The surface that the nanobody covered was made mostly of β-strands and adjoining loops, with hydrophobic side chains lying among polar and charged ones. It belonged to a clan AA aspartic protease from the TACK group of archaea, and the sequence may represent just one domain of that protein.

Target: MLKLKIRVCKESRCAEVLGIANSGFIGEEPEILLPQNIVRFVLGEEFSTILVERVLADGSKILMPKSVEVLDVYAVAEDRVVGPVQSHAYVSSGGLTLLNDKLLSGLRISIIDPGEGLWCFRDELGLKVRKGY

Starting nanobody (VHH): QVQLVESGGGLVQAGGSLRLSCAASGRTSSIFYMGWFRQAPGKERDIVAAIDIGSGSTYYADSVKGRFTISRDNAKNTVYLQMNSLKPEDTAVYYCNALKGGPGEFGWKQSWGQGTQVTVSS

Here is the predicted structure of the unmutated complex.
């Protein structure tokens, strides 16, 4: 499992979380699944959502709340911070943070070995291997 | 679990109204949204309407916008579907649905009621 340190911000309100990079979360735009308490802290207690239909792996349908406002998302490494990428947040009832494919691409994340948690930034291919959390 | 009990279905003439109720019981504290799906004979089960239990945000399928209204009574763990201007194509079994935290994709689990028949005659 590949976990990355992620910073999410709206203006001066920021939180850091560990995001799962290899969950199979895909979409048409950069998206992040965040715990409700994190979204409330960053966007405010009464943040606006719309309900969006998604199809699960078993073919069933689910409605998920998606933020109307975007968040600024950063990938935080020991020696650099990459971002922001503007992303809408899907709200989770649990503690998981998931990064979709378009968000990973915008953050320039290259997955080297998802089982061992090995990754780098795109400009580091062939030069550096980082270990996730 | 969560147990969901629907009521309020029936037979109505086109242009008429019905009000569906769905009461949730059991472990309801992690319910994120409740809503309604419907399934007509020979069709897949499709989303009709839903409401976020915390925020009150609503969703409506395009086919029912302006005619159906979903509402909640959090003290009773109950949601209502007011169906106005009913059409024959609204004929279906209506299923209450709840989404809660739990094992499942993205940490979500769905619960379903037994269904209530709505029949709209022309």
């Amino acid at each position: 499992m590949l976990k990355l340190k992620i910073r999410v911000c709206k203006e001066s309100r920021c939180a850091e979380v560990l995001g799962i990079a290899n969950s199979g979360f895909i979409g048409e735009e950069p998206e992040i699944l965040l715990p409700q308490n994190i979204v409330r802290f960053v966007l405010g207690e009464e943040f606006s959502t719309i309900l969006v239909e998604r199809v699960l792996a078993d073919g069933s349908k689910i409605l998920m709340p998606k933020s109307v406002e975007v968040l600024d998302v950063y990938a935080v490494a020991e020696d650099r911070v990459v971002g922001p990428v503007q992303s809408h947040a899907y709200v989770s009832s649990g503690g998981l943070t998931l990064l979709n494919d378009k968000l990973l691409s915008g953050l320039r994340i290259s997955i080297i070995d998802p089982g061992e948690g090995l990754w780098c930034f795109r400009d580091e291919l062939g030069l550096k291997v980082r270990k996730g959390y | 679990q969560v147990q969901l009990v629907e009521s309020g279905g029936g037979l109505v003439q086109a242009g008429g109204s019905l009000r569906l109720s769905c009461a949730a019981s059991g472990r309801t504290s992690s319910i994120f949204y409740m809503g309604w799906f419907r399934q007509a004979p020979g069709k897949e089960r499709d989303i009709v309407a839903a409401i976020d239990i915390g925020s009150g945000s609503t969703y409506y399928a395009d086919s029912v916008k302006g005619r159906f209204t979903i509402s909640r009574d959090n003290a009773k763990n109950t949601v209502y579907l007011q169906m106005n201007s009913l059409k024959p194509e609204d004929t279906a079994v209506y299923y209450c649905n709840a989404l809660k935290g739990g094992p499942g994709e993205f940490g979500w689990k769905q619960s379903w009621g037994q269904g209530t028949q709505v029949t709209v005659s022309s």

Nothing here was measured in the lab: the structures and the changes in binding were all computed. Each step tested one mutation against the reference, meaning the best design up to that point. Numbering runs sequentially along each chain and follows no antibody scheme. Mutated residues are the nanobody's, and the residues they touch are the target's.

The first step was W108M in CDR3, where the tryptophan lay against V91, S92 and S93. Predicted affinity fell, and the complex could not be modelled with confidence. A thin, flexible methionine probably could not replace a broad ring on this stretch of strand and loop.

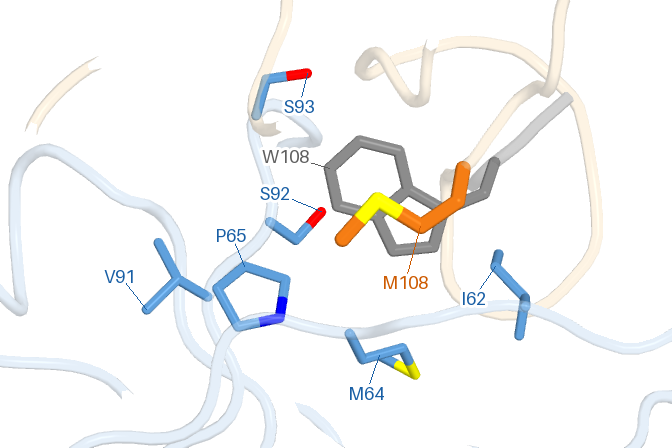
W108M near target V91, S92 and S93, with the old side chain in gray, the new one in orange and target residues in blue. Here and below, any dashes link polar atoms that lie close in one sampled model; the text counts only contacts that most of the models share.

In CDR1, Y33W replaced a tyrosine that rested on L63 and hydrogen bonded to its backbone. The mutation was predicted to be harmful, leaving the binding mode uncertain. Tryptophan is bulkier and lacks the hydroxyl, so it may have been unable to reach the same backbone partner.

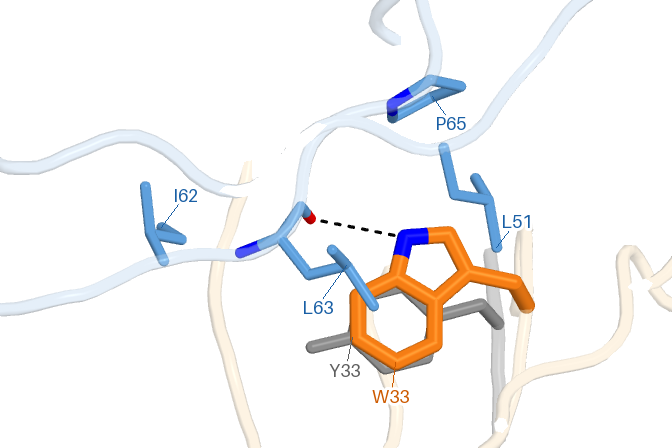
Y33W beside target L51, I62, L63 and P65.

F106W enlarged a CDR3 residue that sat among F25, L33, M64 and L98. This was expected to enhance affinity, and it became the reference. The tryptophan kept those neighbours, added R54 and Y90, and formed a hydrogen bond from its backbone to S92. The nanobody's E105 and W108 also gained contact with M64. The larger ring likely filled this mostly hydrophobic pocket more completely.

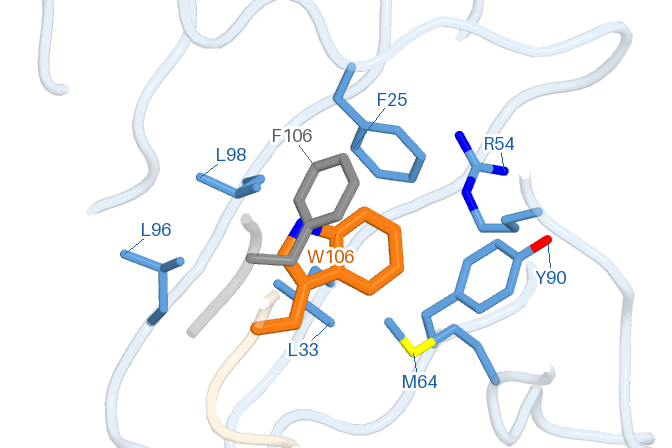
F106W among target F25, L33, R54, M64, Y90 and L98.

Further along CDR3, Q110L changed a glutamine that leaned against I62. Predicted affinity dropped sharply, and no reliable arrangement emerged. Leucine might seem a natural partner for isoleucine, but the amide may have mattered, since it had hydrogen bonded to the backbone of K61 in the starting model.

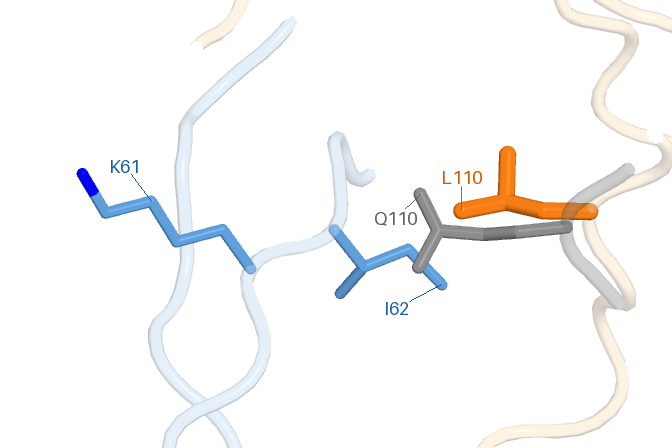
Q110L next to target K61 and I62.

W106H put histidine in place of the tryptophan lodged among F25, L33, R54, M64, Y90 and L98. It was expected to reduce affinity greatly, and the nanobody could no longer be placed confidently. A small, polar ring would presumably leave much of the pocket empty.

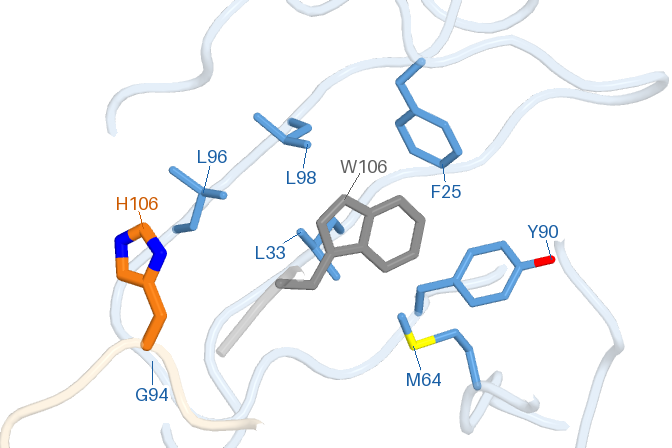
W106H laid onto the earlier design's pose, with target F25, L33, M64, Y90 and L98.

A50G removed a methyl group in CDR2 that only grazed L51 and L63. The mutation was predicted to be very harmful, with no dependable model of the complex. Such light contact does not explain the loss, though glycine may have loosened the nanobody's own strand.

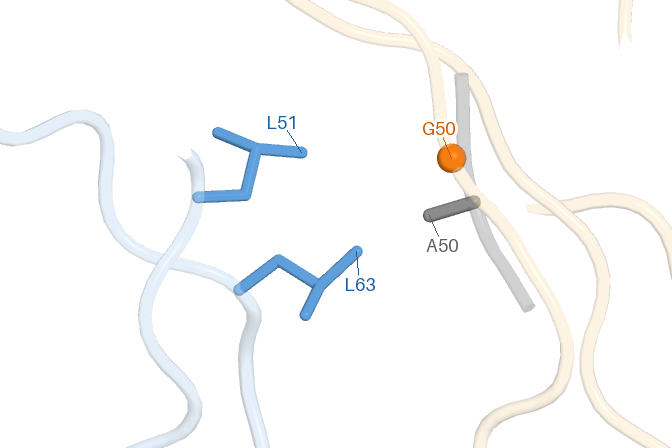
A50G facing target L51 and L63.

Also in CDR2, Y59H altered a tyrosine that covered L51 and L63 and, in the reference, hydrogen bonded to E53. This was predicted to be harmless but no real gain, so the tyrosine stayed. Histidine still touched L63 and made a hydrogen bond to the backbone of L51, while the nanobody's I47 lost contact with K61. One polar ring apparently could stand in for another by finding a different partner.

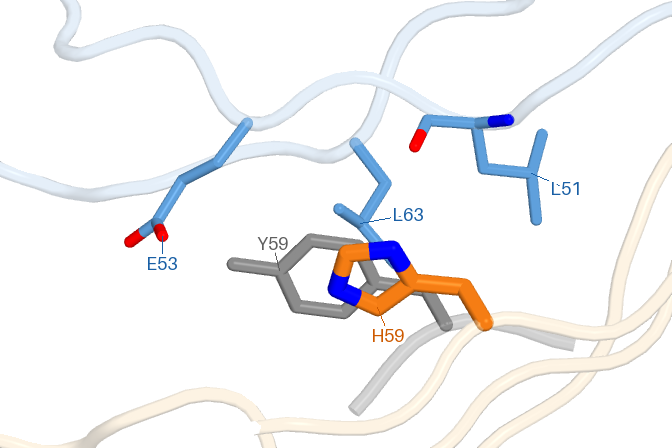
Y59H with target L51, E53 and L63.

The next step was W108D. In the reference, this tryptophan spanned M64, P65, V91, S92 and S93 and donated a hydrogen bond to the backbone of V91. Predicted affinity fell steeply, and the model gave no trustworthy pose. Aspartate probably failed to cover the patch, and it would have brought a charge against nonpolar side chains.

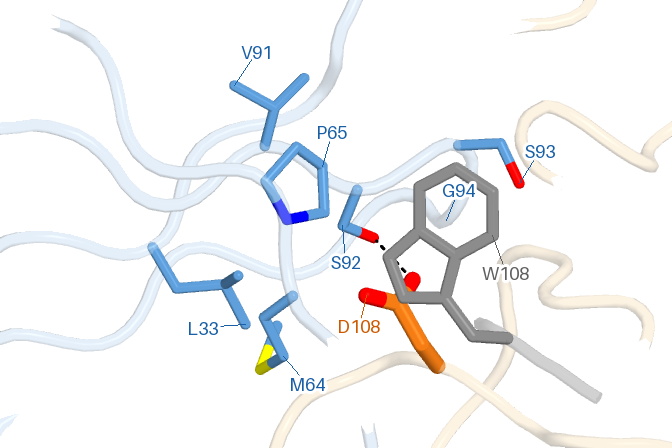
W108D near target M64, P65, V91, S92 and S93.

Y59V took away the ring that contacted L51, L63 and E53. It was expected to reduce affinity. Valine touched only L51, and the nanobody's framework lost contacts too, F37 with K61 and I47 with E53 and K61. Taken with the histidine result, this suggested that the position needed a side chain able to reach L63 and make a hydrogen bond.

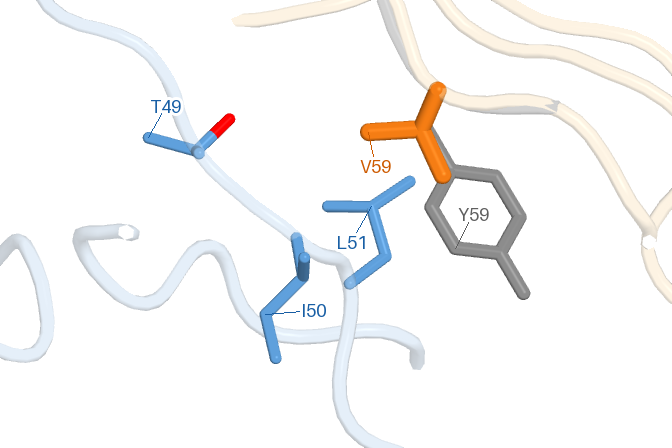
Y59V with target T49, I50 and L51, the old binder laid onto the new pose.

At the start of CDR3, L99H replaced a leucine that sat against I62. Predicted affinity was much lower, and the complex was too uncertain to read contacts from. A flat, polar ring was probably a poor match for a spot where two aliphatic side chains had met.

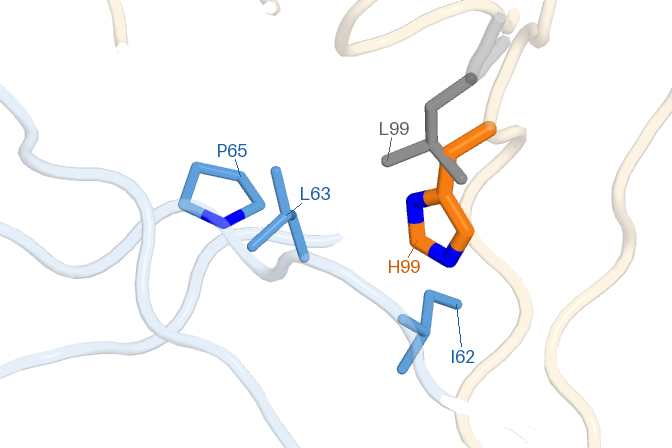
L99H beside target I62, L63 and P65.

G102Q added a side chain to a CDR3 glycine that just brushed S93. This was predicted to be strongly harmful, and no convincing pose was found. The contact alone gave little explanation, but the loop may have needed glycine's backbone freedom or had no room for glutamine.

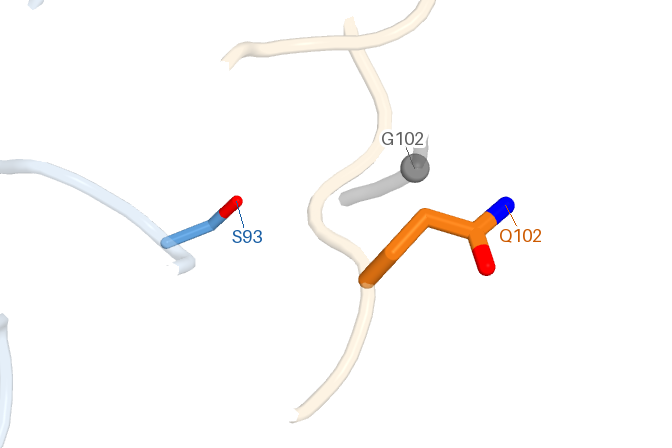
G102Q laid onto the earlier design's pose, near target S93.

D52E lengthened a CDR2 aspartate that hydrogen bonded to T49. Predicted affinity rose, and the mutation joined F106W in the reference. Glutamate made the same hydrogen bond, so the contacts did not account for the gain. Its extra methylene may have let the carboxylate meet the threonine at a more comfortable angle.

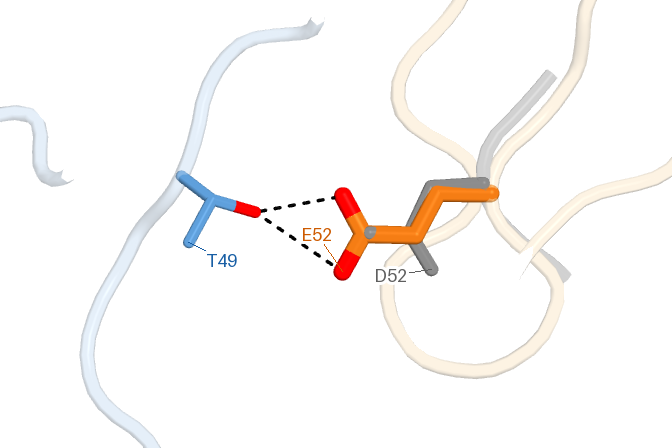
D52E and target T49.

W106Q exchanged the indole in the pocket around F25, L33, M64 and L98 for an amide. A large fall in affinity was predicted, and the nanobody had no well-defined placement. As with histidine, the side chain was likely too small and too polar for these neighbours.

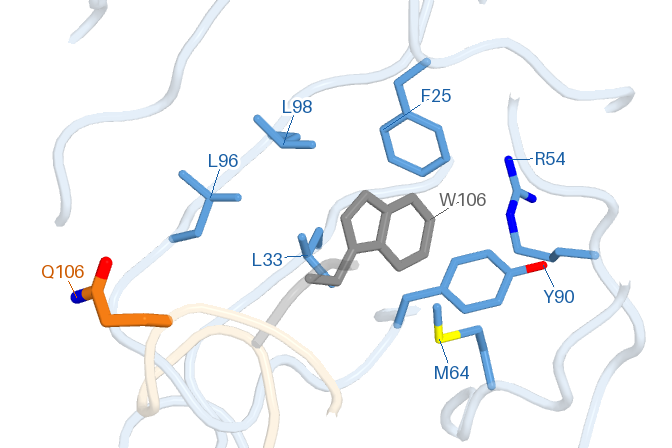
W106Q laid onto the earlier design's pose, with target F25, L33, R54, M64, Y90 and L98.

L99W put a much larger hydrophobic residue where leucine touched I62. It was expected to reduce affinity severely, and the modelled complex was unreliable. Since both a polar ring and a largely nonpolar one had fared badly, the site probably depended on leucine's compact, branched shape.

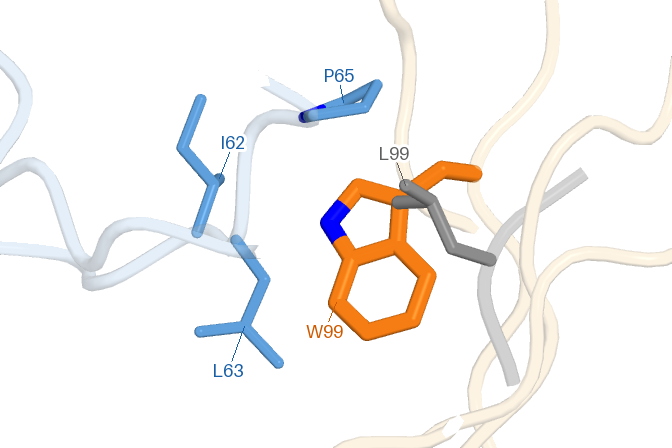
L99W beside target I62, L63 and P65.

W108Y swapped one aromatic for another on the patch formed by M64, P65, V91, S92 and S93. The mutation was predicted to be very harmful. Tyrosine kept most of those contacts, including the hydrogen bond to the backbone of V91, but lost S93. Elsewhere in the nanobody, E105 let go of M64 and W106 of Y90, while F32 gained S93 and E105 hydrogen bonded to the backbone of A57. These shifts do not fully explain so large a loss, but the indole's particular shape may have helped to seat the whole loop.

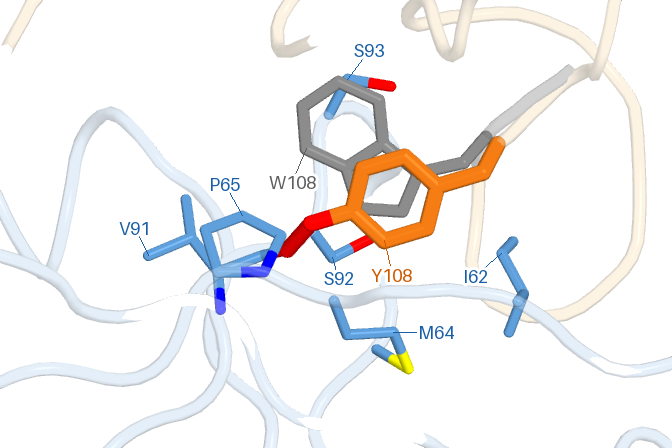
W108Y near target M64, P65, V91, S92 and S93.

W106F restored the original phenylalanine, now alongside E52, where tryptophan had reached from F25 and L33 to R54 and Y90. Predicted affinity fell. Phenylalanine kept L33, M64, L98 and the backbone hydrogen bond to S92, and picked up L56. However, it lost F25, R54 and Y90, and the nanobody's E105 lost M64. This supported the idea that the pocket favored the larger ring.

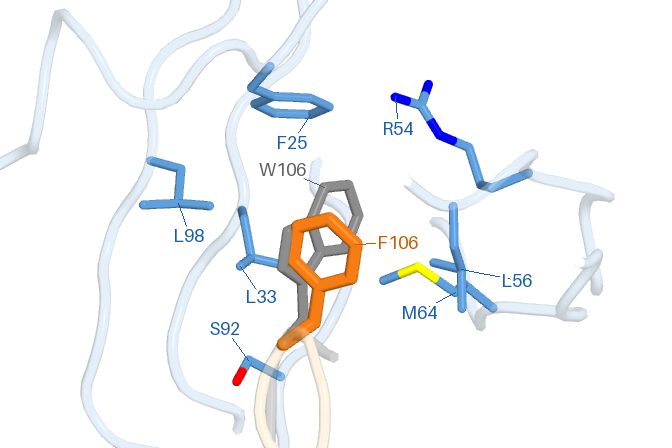
W106F among target F25, L33, R54, L56, M64 and L98.

Y33F removed just the hydroxyl from the tyrosine that lay across L51 and L63 and bonded to the L63 backbone. This was expected to reduce affinity drastically, and the binding mode became unclear. Together with Y33W, it pointed to that hydrogen bond as a likely anchor that an aromatic ring alone could not replace.

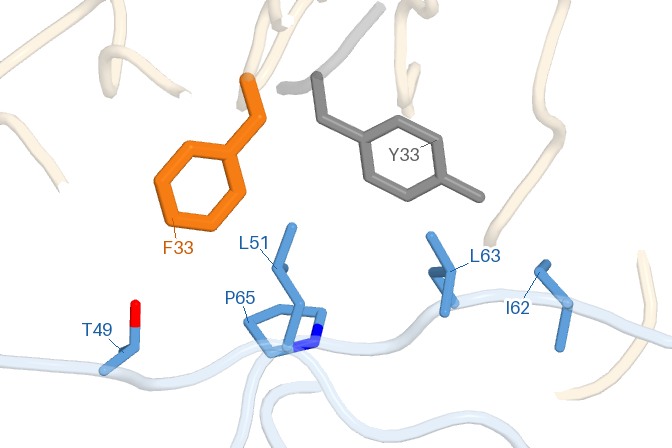
Y33F with target L51, I62, L63 and P65.

F32W enlarged a CDR1 phenylalanine whose contact was with P65. It was predicted to be helpful and was carried forward. Tryptophan kept P65 and extended to Q36, F47 and V91, while the nanobody's E52 gained contact with L51. The bigger ring probably covered nonpolar surface that phenylalanine had left exposed.

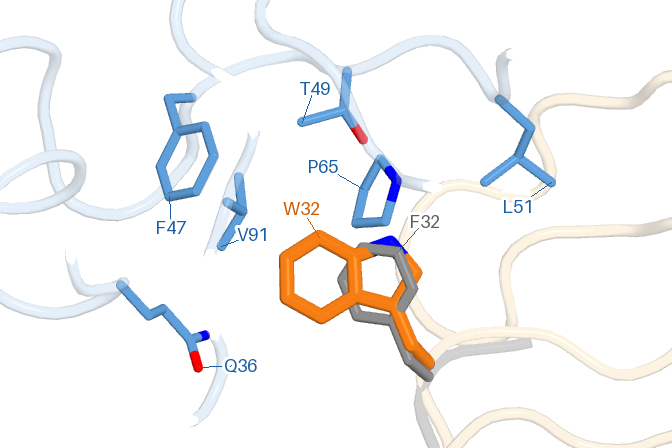
F32W among target Q36, F47, P65 and V91.

The best design overall combined F32W, D52E and F106W. Its predicted affinity was far higher than that of the starting nanobody, and its interface was modelled with confidence.

Final nanobody: QVQLVESGGGLVQAGGSLRLSCAASGRTSSIWYMGWFRQAPGKERDIVAAIEIGSGSTYYADSVKGRFTISRDNAKNTVYLQMNSLKPEDTAVYYCNALKGGPGEWGWKQSWGQGTQVTVSS

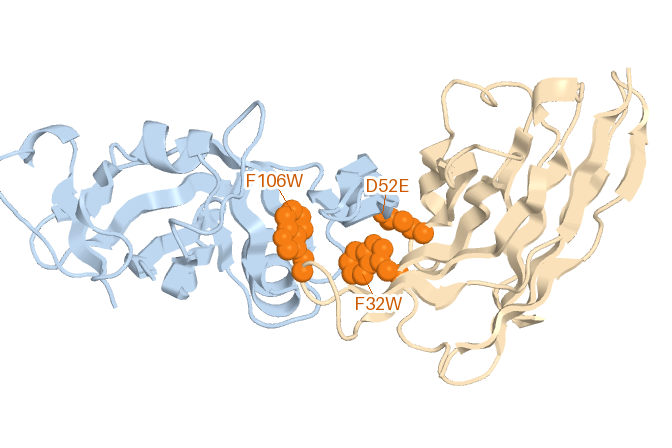
The final complex, with the target in pale blue, the nanobody in pale orange and the side chains that differ from the start as orange spheres.

For this target, the predictions favored tryptophan at three binder positions. W106 filled the pocket lined by the target's F25, L33, M64, Y90 and L98, W108 lay across M64, P65 and V91 to S93, and W32 reached Q36, F47, P65 and V91. They also favored specific polar partners along the target's strands: Y33 for the backbone of L63, glutamate at 52 for T49, and tyrosine or histidine at 59 beside L51 and L63. Near the target's I62, the binder's L99 and Q110 were best left alone. The framework's F37, D46 and I47 all met the target's K61, D46 through a salt bridge, but none was tested by mutation.

The changes to avoid, by these predictions, were smaller or more polar residues at 106 and 108, loss of the hydroxyl at 33, rings at 99, leucine at 110 and valine at 59. A50 and G102 also seemed worth keeping despite their light contacts. Added bulk was favored where it reached more of the target, at 32 and 106, but not at 33, 99 or 102.